Designing a minibinder against a putative sterol carrier protein

A phenylalanine was the landmark of this site on the target, a putative sterol carrier protein from Flammeovirgaceae. Side chains from helices 1, 3 and 4 of the 75-residue starting binder gathered around it.

Target sequence: MENVTVEEIMKSYQVRFLKDKAEGKTLCIQFDISGEGGKAFTLQIQNGTLETIEGLEGNADCVMSATAENYIQLETGVLNPVTAMFTGKVKASNMLKVTEFTSLFRGFVSVKNEGLI

Starting binder: SKELAEAYQEFAKEIAKGIRKGFKEFVERERKRNPELVKTRDEDQLFDIFAKENGYNELMEKIVELGLEVLEALQ

Besides that residue, Phe86, the target offered hydrophobic surface at Val82, Met95 and Leu96, and a positive charge at Lys89. All structures and binding effects here were computed rather than measured, and may be mistaken. Mutations were always in the binder, and each candidate was built on and compared with the baseline, the best design up to then.

1. The predicted effect of Gln9Asn on binding was about neutral, and the baseline stayed. Gln9 had hydrogen-bonded to the target's Met95 backbone, whereas the shorter Asn reached Asn94 and the Leu96 backbone. Lost helix 3 contacts with target Thr87 and Lys89 may have offset any gain.

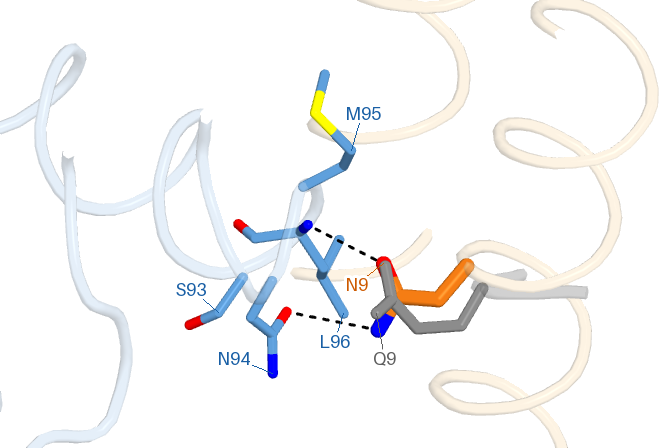
Gln9Asn near target Asn94, Met95 and Leu96, with the old side chain gray, the new one orange and target residues blue. These views use one predicted model apiece and draw its polar contacts as dashes; the description keeps to bonds found in a majority of the models.

2. Gln9Asn/Ala16Ile/Gly67Ala behaved as an improved binder in the prediction and became the baseline. Asn9 hydrogen-bonded to target Asn94 and the Met95 and Leu96 backbones, Ile16 reached Met85 as well as Phe86, and Ala67 rested on Thr99, which glycine had only grazed. The added hydrophobic bulk plausibly helped, though no single mutation could be credited.

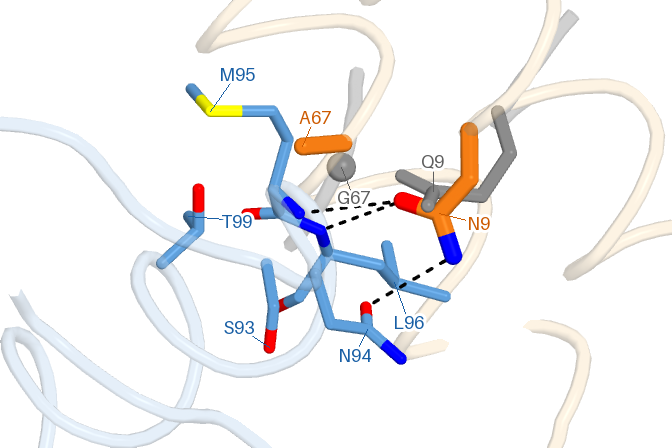
Gln9Asn/Gly67Ala with target Asn94, Met95, Leu96 and Thr99.

3. Carrying Ile19Phe/Phe47Leu/Val70Ser, the candidate was predicted to bind worse than the baseline. Position 19 still met target Phe86, but Leu47 gave up Val82 and Phe86, and the small, polar Ser70 let go of Leu96. Thinner hydrophobic coverage was a likely cause.

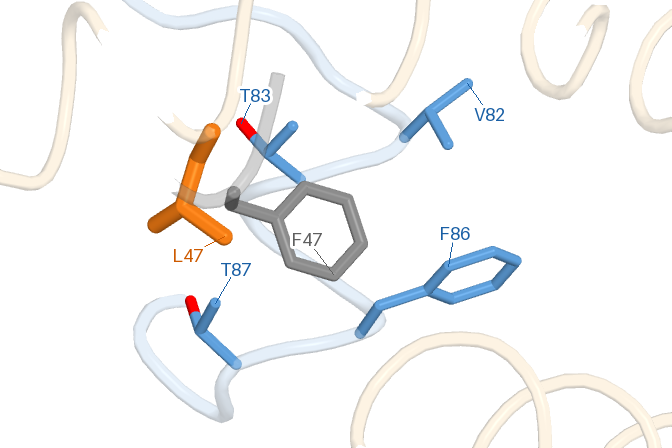
Phe47Leu beside target Val82, Thr83, Phe86 and Thr87.

4. According to the prediction, Met60Trp bound better, and it joined the baseline. Methionine had touched target Val82, Met85 and Phe86, and tryptophan traded Met85 for Met95. Its broad indole ring probably filled this greasy patch more completely.

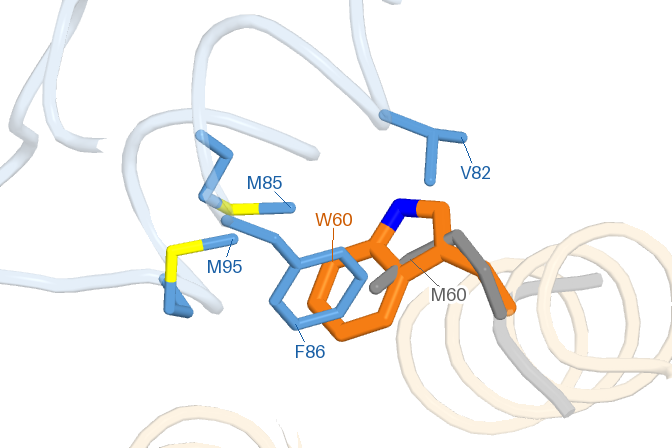
Met60Trp among target Val82, Met85, Phe86 and Met95.

5. With Trp60Ala/Val70Tyr/Gln75Trp, predicted binding weakened sharply. Ala60 kept target Val82 but fell short of Phe86 and Met95. Tyr70 stayed on target Leu96 and Trp75 settled against target Lys25, apparently too little to make up for the missing ring at 60.

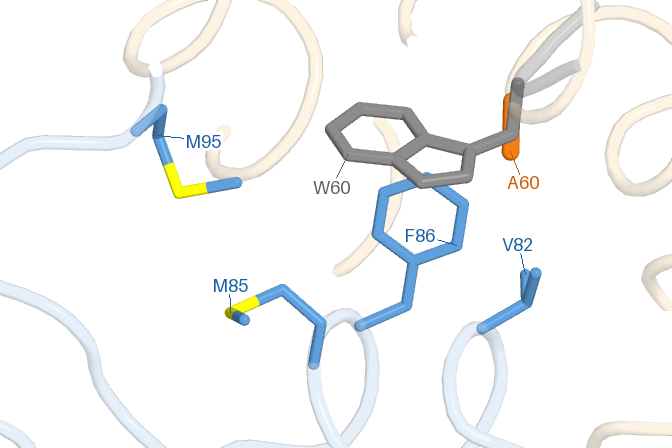
Trp60Ala facing target Val82, Met85, Phe86 and Met95.

6. Glu43Arg/Ala67Phe/Leu71Ile was expected to bind far less tightly. Reversing the charge at 43 removed a salt bridge to target Lys89, while Ile71 kept leucine's partners. Phe67 gained target Met95 and Leu96, but binder Ile16 and Tyr8 respectively lost them, which suggested crowding.

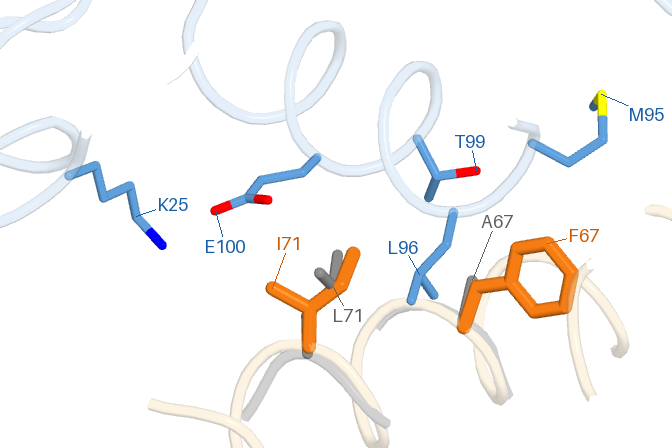
Ala67Phe/Leu71Ile near target Met95, Leu96, Thr99 and Glu100.

7. The computed effect of Tyr8Phe/Ile16Ala/Leu68Arg was reduced binding. Phe8 still lay against target Leu96, but Ala16 lost Met85 and Met95, and Arg68 left Thr99 without finding a stable partner. Either loss of packing could have contributed.

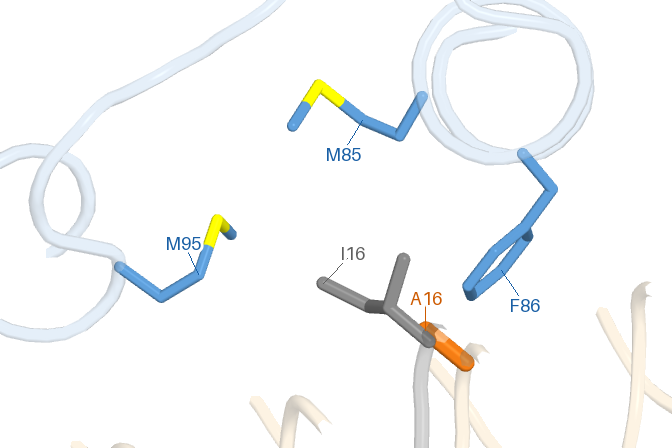
Ile16Ala opposite target Met85, Phe86 and Met95.

8. Trp60Lys was modelled as a severely compromised binder. Lysine still reached target Val82 and Phe86, but not Met95. This lone mutation suggested that a slim, charged side chain was a poor substitute for a ring in such nonpolar surroundings.

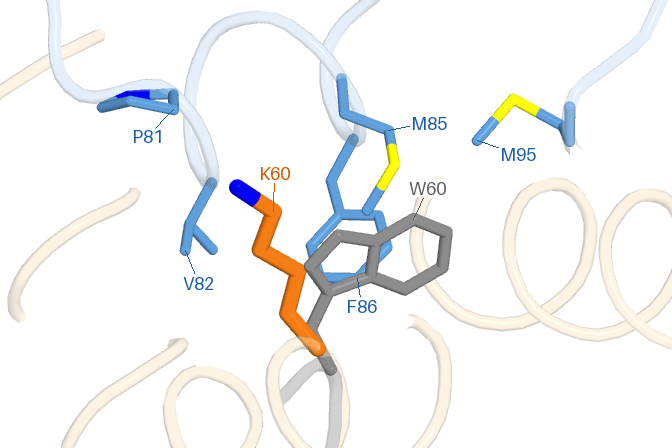
Trp60Lys among target Val82, Met85, Phe86 and Met95.

9. Carrying Tyr8Phe/Asp44Phe/Gln75Leu, the binder fared far worse in the prediction. It could not be placed reliably, so its new contacts were unknown. Asp44 had formed a salt bridge with target Lys89, which phenylalanine could not supply, making that mutation one suspect.

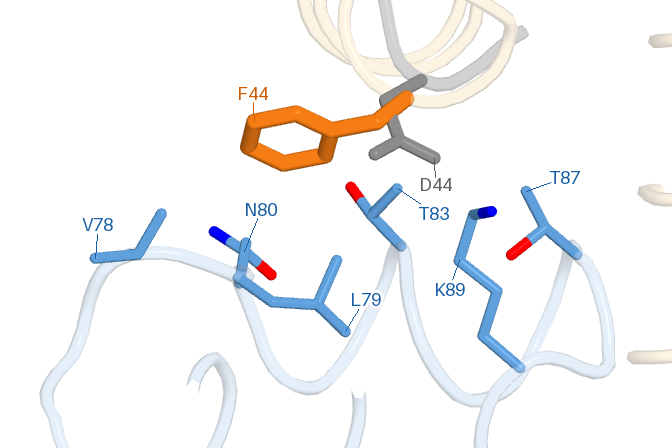
Asp44Phe with target Leu79, Thr83, Thr87 and Lys89.

10. According to the prediction, Asn9Met/Phe47Leu/Asp48Thr bound much worse, again without a trustworthy arrangement to inspect. Methionine lacked the amide that had linked Asn9 to the target's Asn94 to Leu96 stretch, but the other mutations could not be cleared of blame.

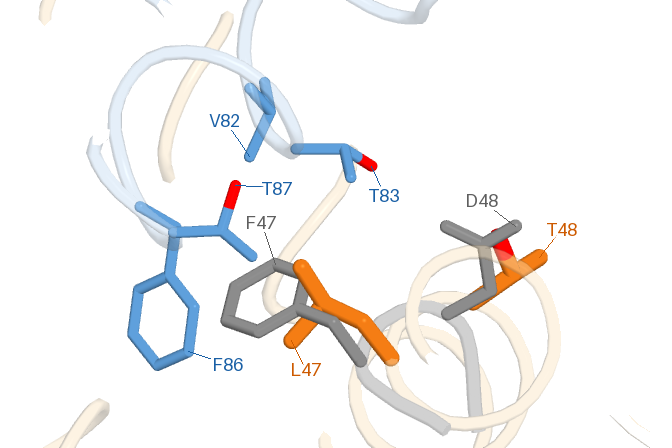
Phe47Leu/Asp48Thr with target Val82, Thr83, Phe86 and Thr87.

11. With Leu71His, computed binding fell steeply. Histidine kept target Leu96 and Glu100 and added a hydrogen bond to the Leu96 backbone, yet both it and binder Leu68 lost target Thr99. The new bond seemingly did not repay placing a polar ring where leucine had fitted.

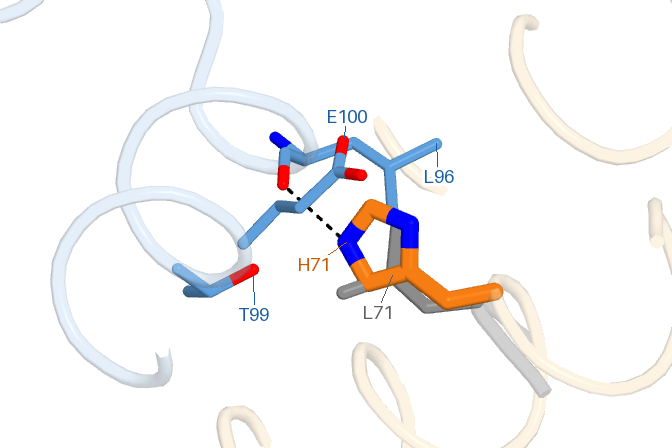
Leu71His beside target Leu96, Thr99 and Glu100.

12. Tyr8Phe/Ile16Phe/Asp48Gln was expected to bind about as well as the baseline, and was not kept. Phe8 added target Met95 and Gln48 gained a hydrogen bond to Thr83, while Phe16 lost Met85. These changes may have cancelled out, or each mattered little.

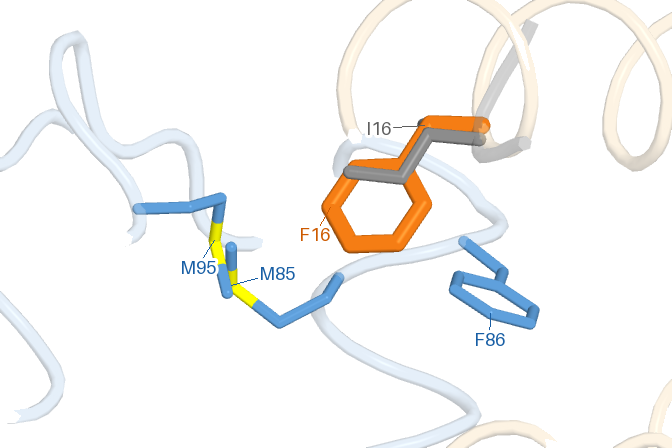
Ile16Phe opposite target Met85, Phe86 and Met95.

13. The predicted effect of Tyr8Phe/Asn9Glu/Ala67Gly was a large drop in binding. Glu9 retained the hydrogen bonds to the target's backbone but lost the one to Asn94, and Gly67 only skimmed Thr99. Phe8 made the same contacts as in the previous candidate, so the other two mutations seemed likelier causes.

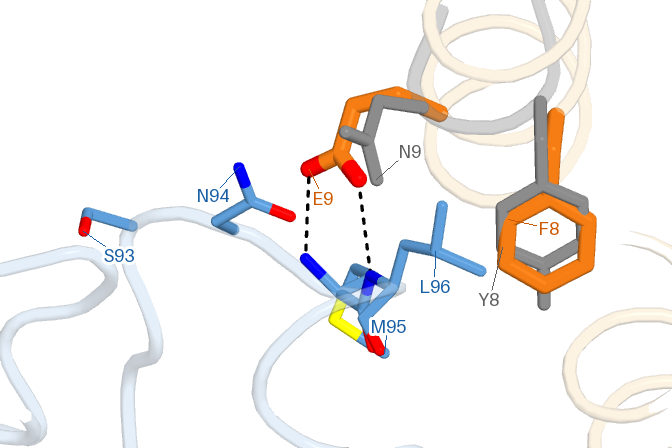
Tyr8Phe/Asn9Glu near target Asn94, Met95 and Leu96.

14. Phe26Tyr/Phe47Gly/Leu68Tyr behaved as a greatly improved binder in the prediction and became the baseline. Tyr68 kept target Thr99 and extended to Ser103, while position 26 stayed off the interface. Gly47 surrendered nearly all of phenylalanine's packing, but binder Phe23 now met target Phe86, and binder Asp44 shifted from Thr83 to lie against Leu79 and Lys89. Removing the ring may have let the helices reseat, although no mutation was tested alone.

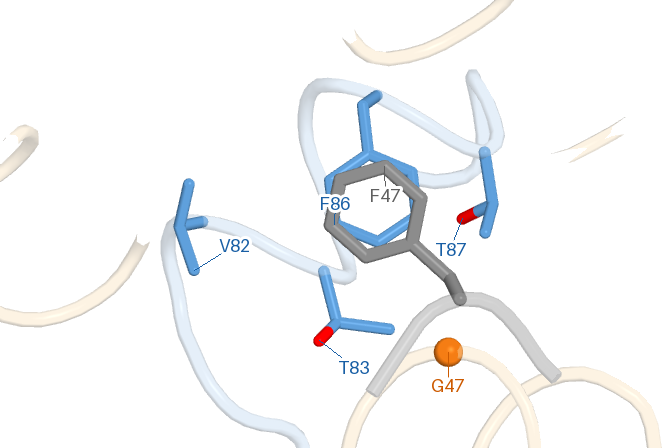
Phe47Gly beside target Val82, Thr83, Phe86 and Thr87.

15. Carrying Tyr8Glu/Ala67Thr/Leu74Tyr, the candidate was predicted to bind far worse and had no dependable placement. Tyr8 had covered target Met95 and Leu96, an unpromising spot for a carboxylate, and a branched Thr67 might have crowded target Thr99. Both explanations remained conjecture.

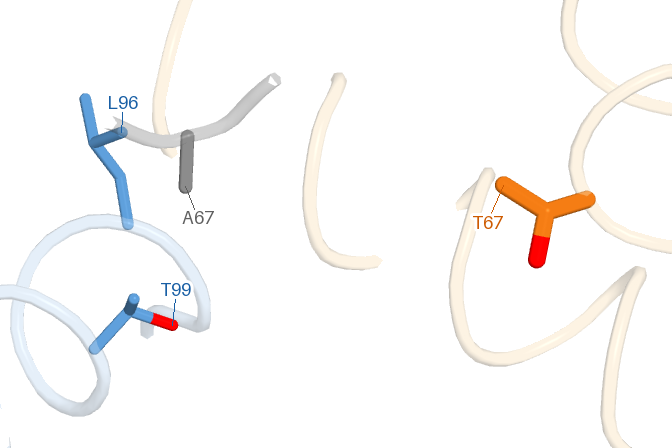
Ala67Thr near target Leu96 and Thr99, with the candidate laid onto the earlier design's pose.

16. According to the prediction, Tyr8Ile/Ile19Ser/Asp44Glu bound much worse. Ile8 lost target Met95, and Glu44 lost the Lys89 salt bridge despite keeping its charge. Ser19 gained a hydrogen bond to the target's Phe86 backbone, but binder Arg20 lost its bonds to the Met85 and Phe86 backbones. The damage may have been shared.

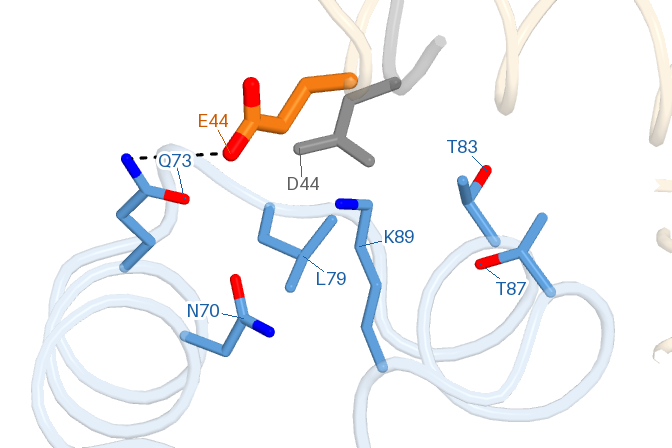
Asp44Glu with target Leu79, Thr83, Thr87 and Lys89.

17. With Phe23Pro/Asp44Leu/Asp48Thr, predicted binding weakened greatly, and no reliable complex emerged. Phe23 had lain against target Phe86 and Thr87, Asp44 had paired with Lys89, and Asp48 had hydrogen-bonded to Thr83. Leucine could not form that salt bridge, and proline may also have disrupted helix 1.

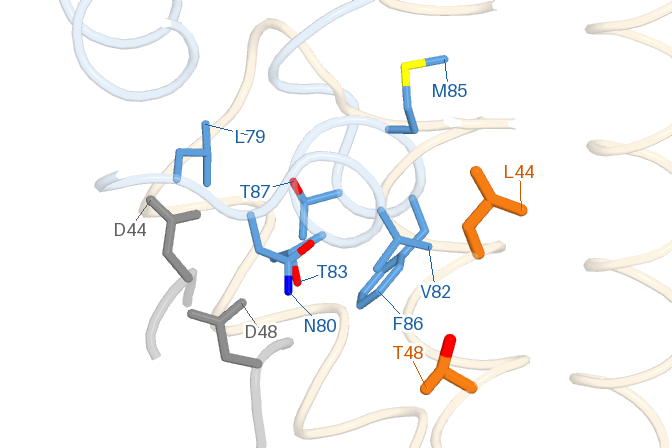
Asp44Leu/Asp48Thr near target Leu79, Thr83 and Thr87, with the candidate superimposed on the earlier design's pose.

The best design was candidate 14, predicted to bind far better than the start, with a confidently modelled interface. Altogether it carried Gln9Asn/Ala16Ile/Phe26Tyr/Phe47Gly/Met60Trp/Gly67Ala/Leu68Tyr.

Final binder: SKELAEAYNEFAKEIIKGIRKGFKEYVERERKRNPELVKTRDEDQLGDIFAKENGYNELWEKIVELAYEVLEALQ

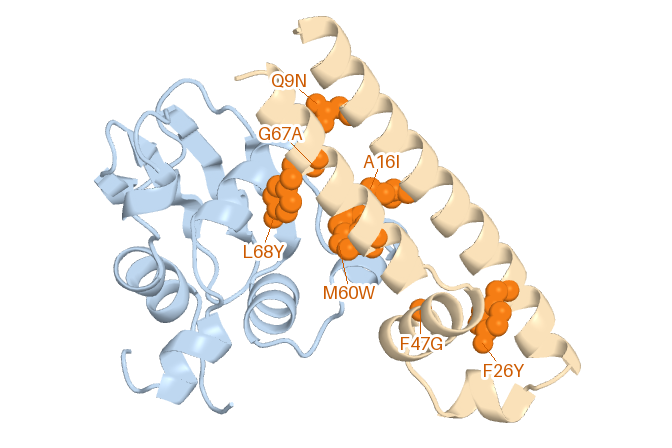
The final complex, with the target pale blue, the binder pale orange and side chains that differ from the start as orange spheres.

The predictions favored a hydrophobic collar around target Phe86, made of binder Ile16, Ile19, Phe23, Phe50 and Ala51, with a large aromatic at 60 covering target Val82, Met85 and Met95. Along the target's Leu96 to Ser103 stretch, they favored an aromatic at binder position 8, a small Ala67 and aliphatic Val70 and Leu71. Gly47 and Tyr68 were supported only as a package with Tyr26.

The favored polar anchors were Asn9 against target Asn94 and the neighboring backbone, Arg20 against the target's Met85 and Phe86 backbones, and Glu43 and Asp44 facing target Lys89. The clearest things to avoid were lysine at 60 and histidine at 71, both polar replacements for hydrophobic packing. Combined mutations also argued, less directly, against shrinking 16 or 60, putting bulk at 67, removing the amide at 9 or giving up a salt bridge to Lys89.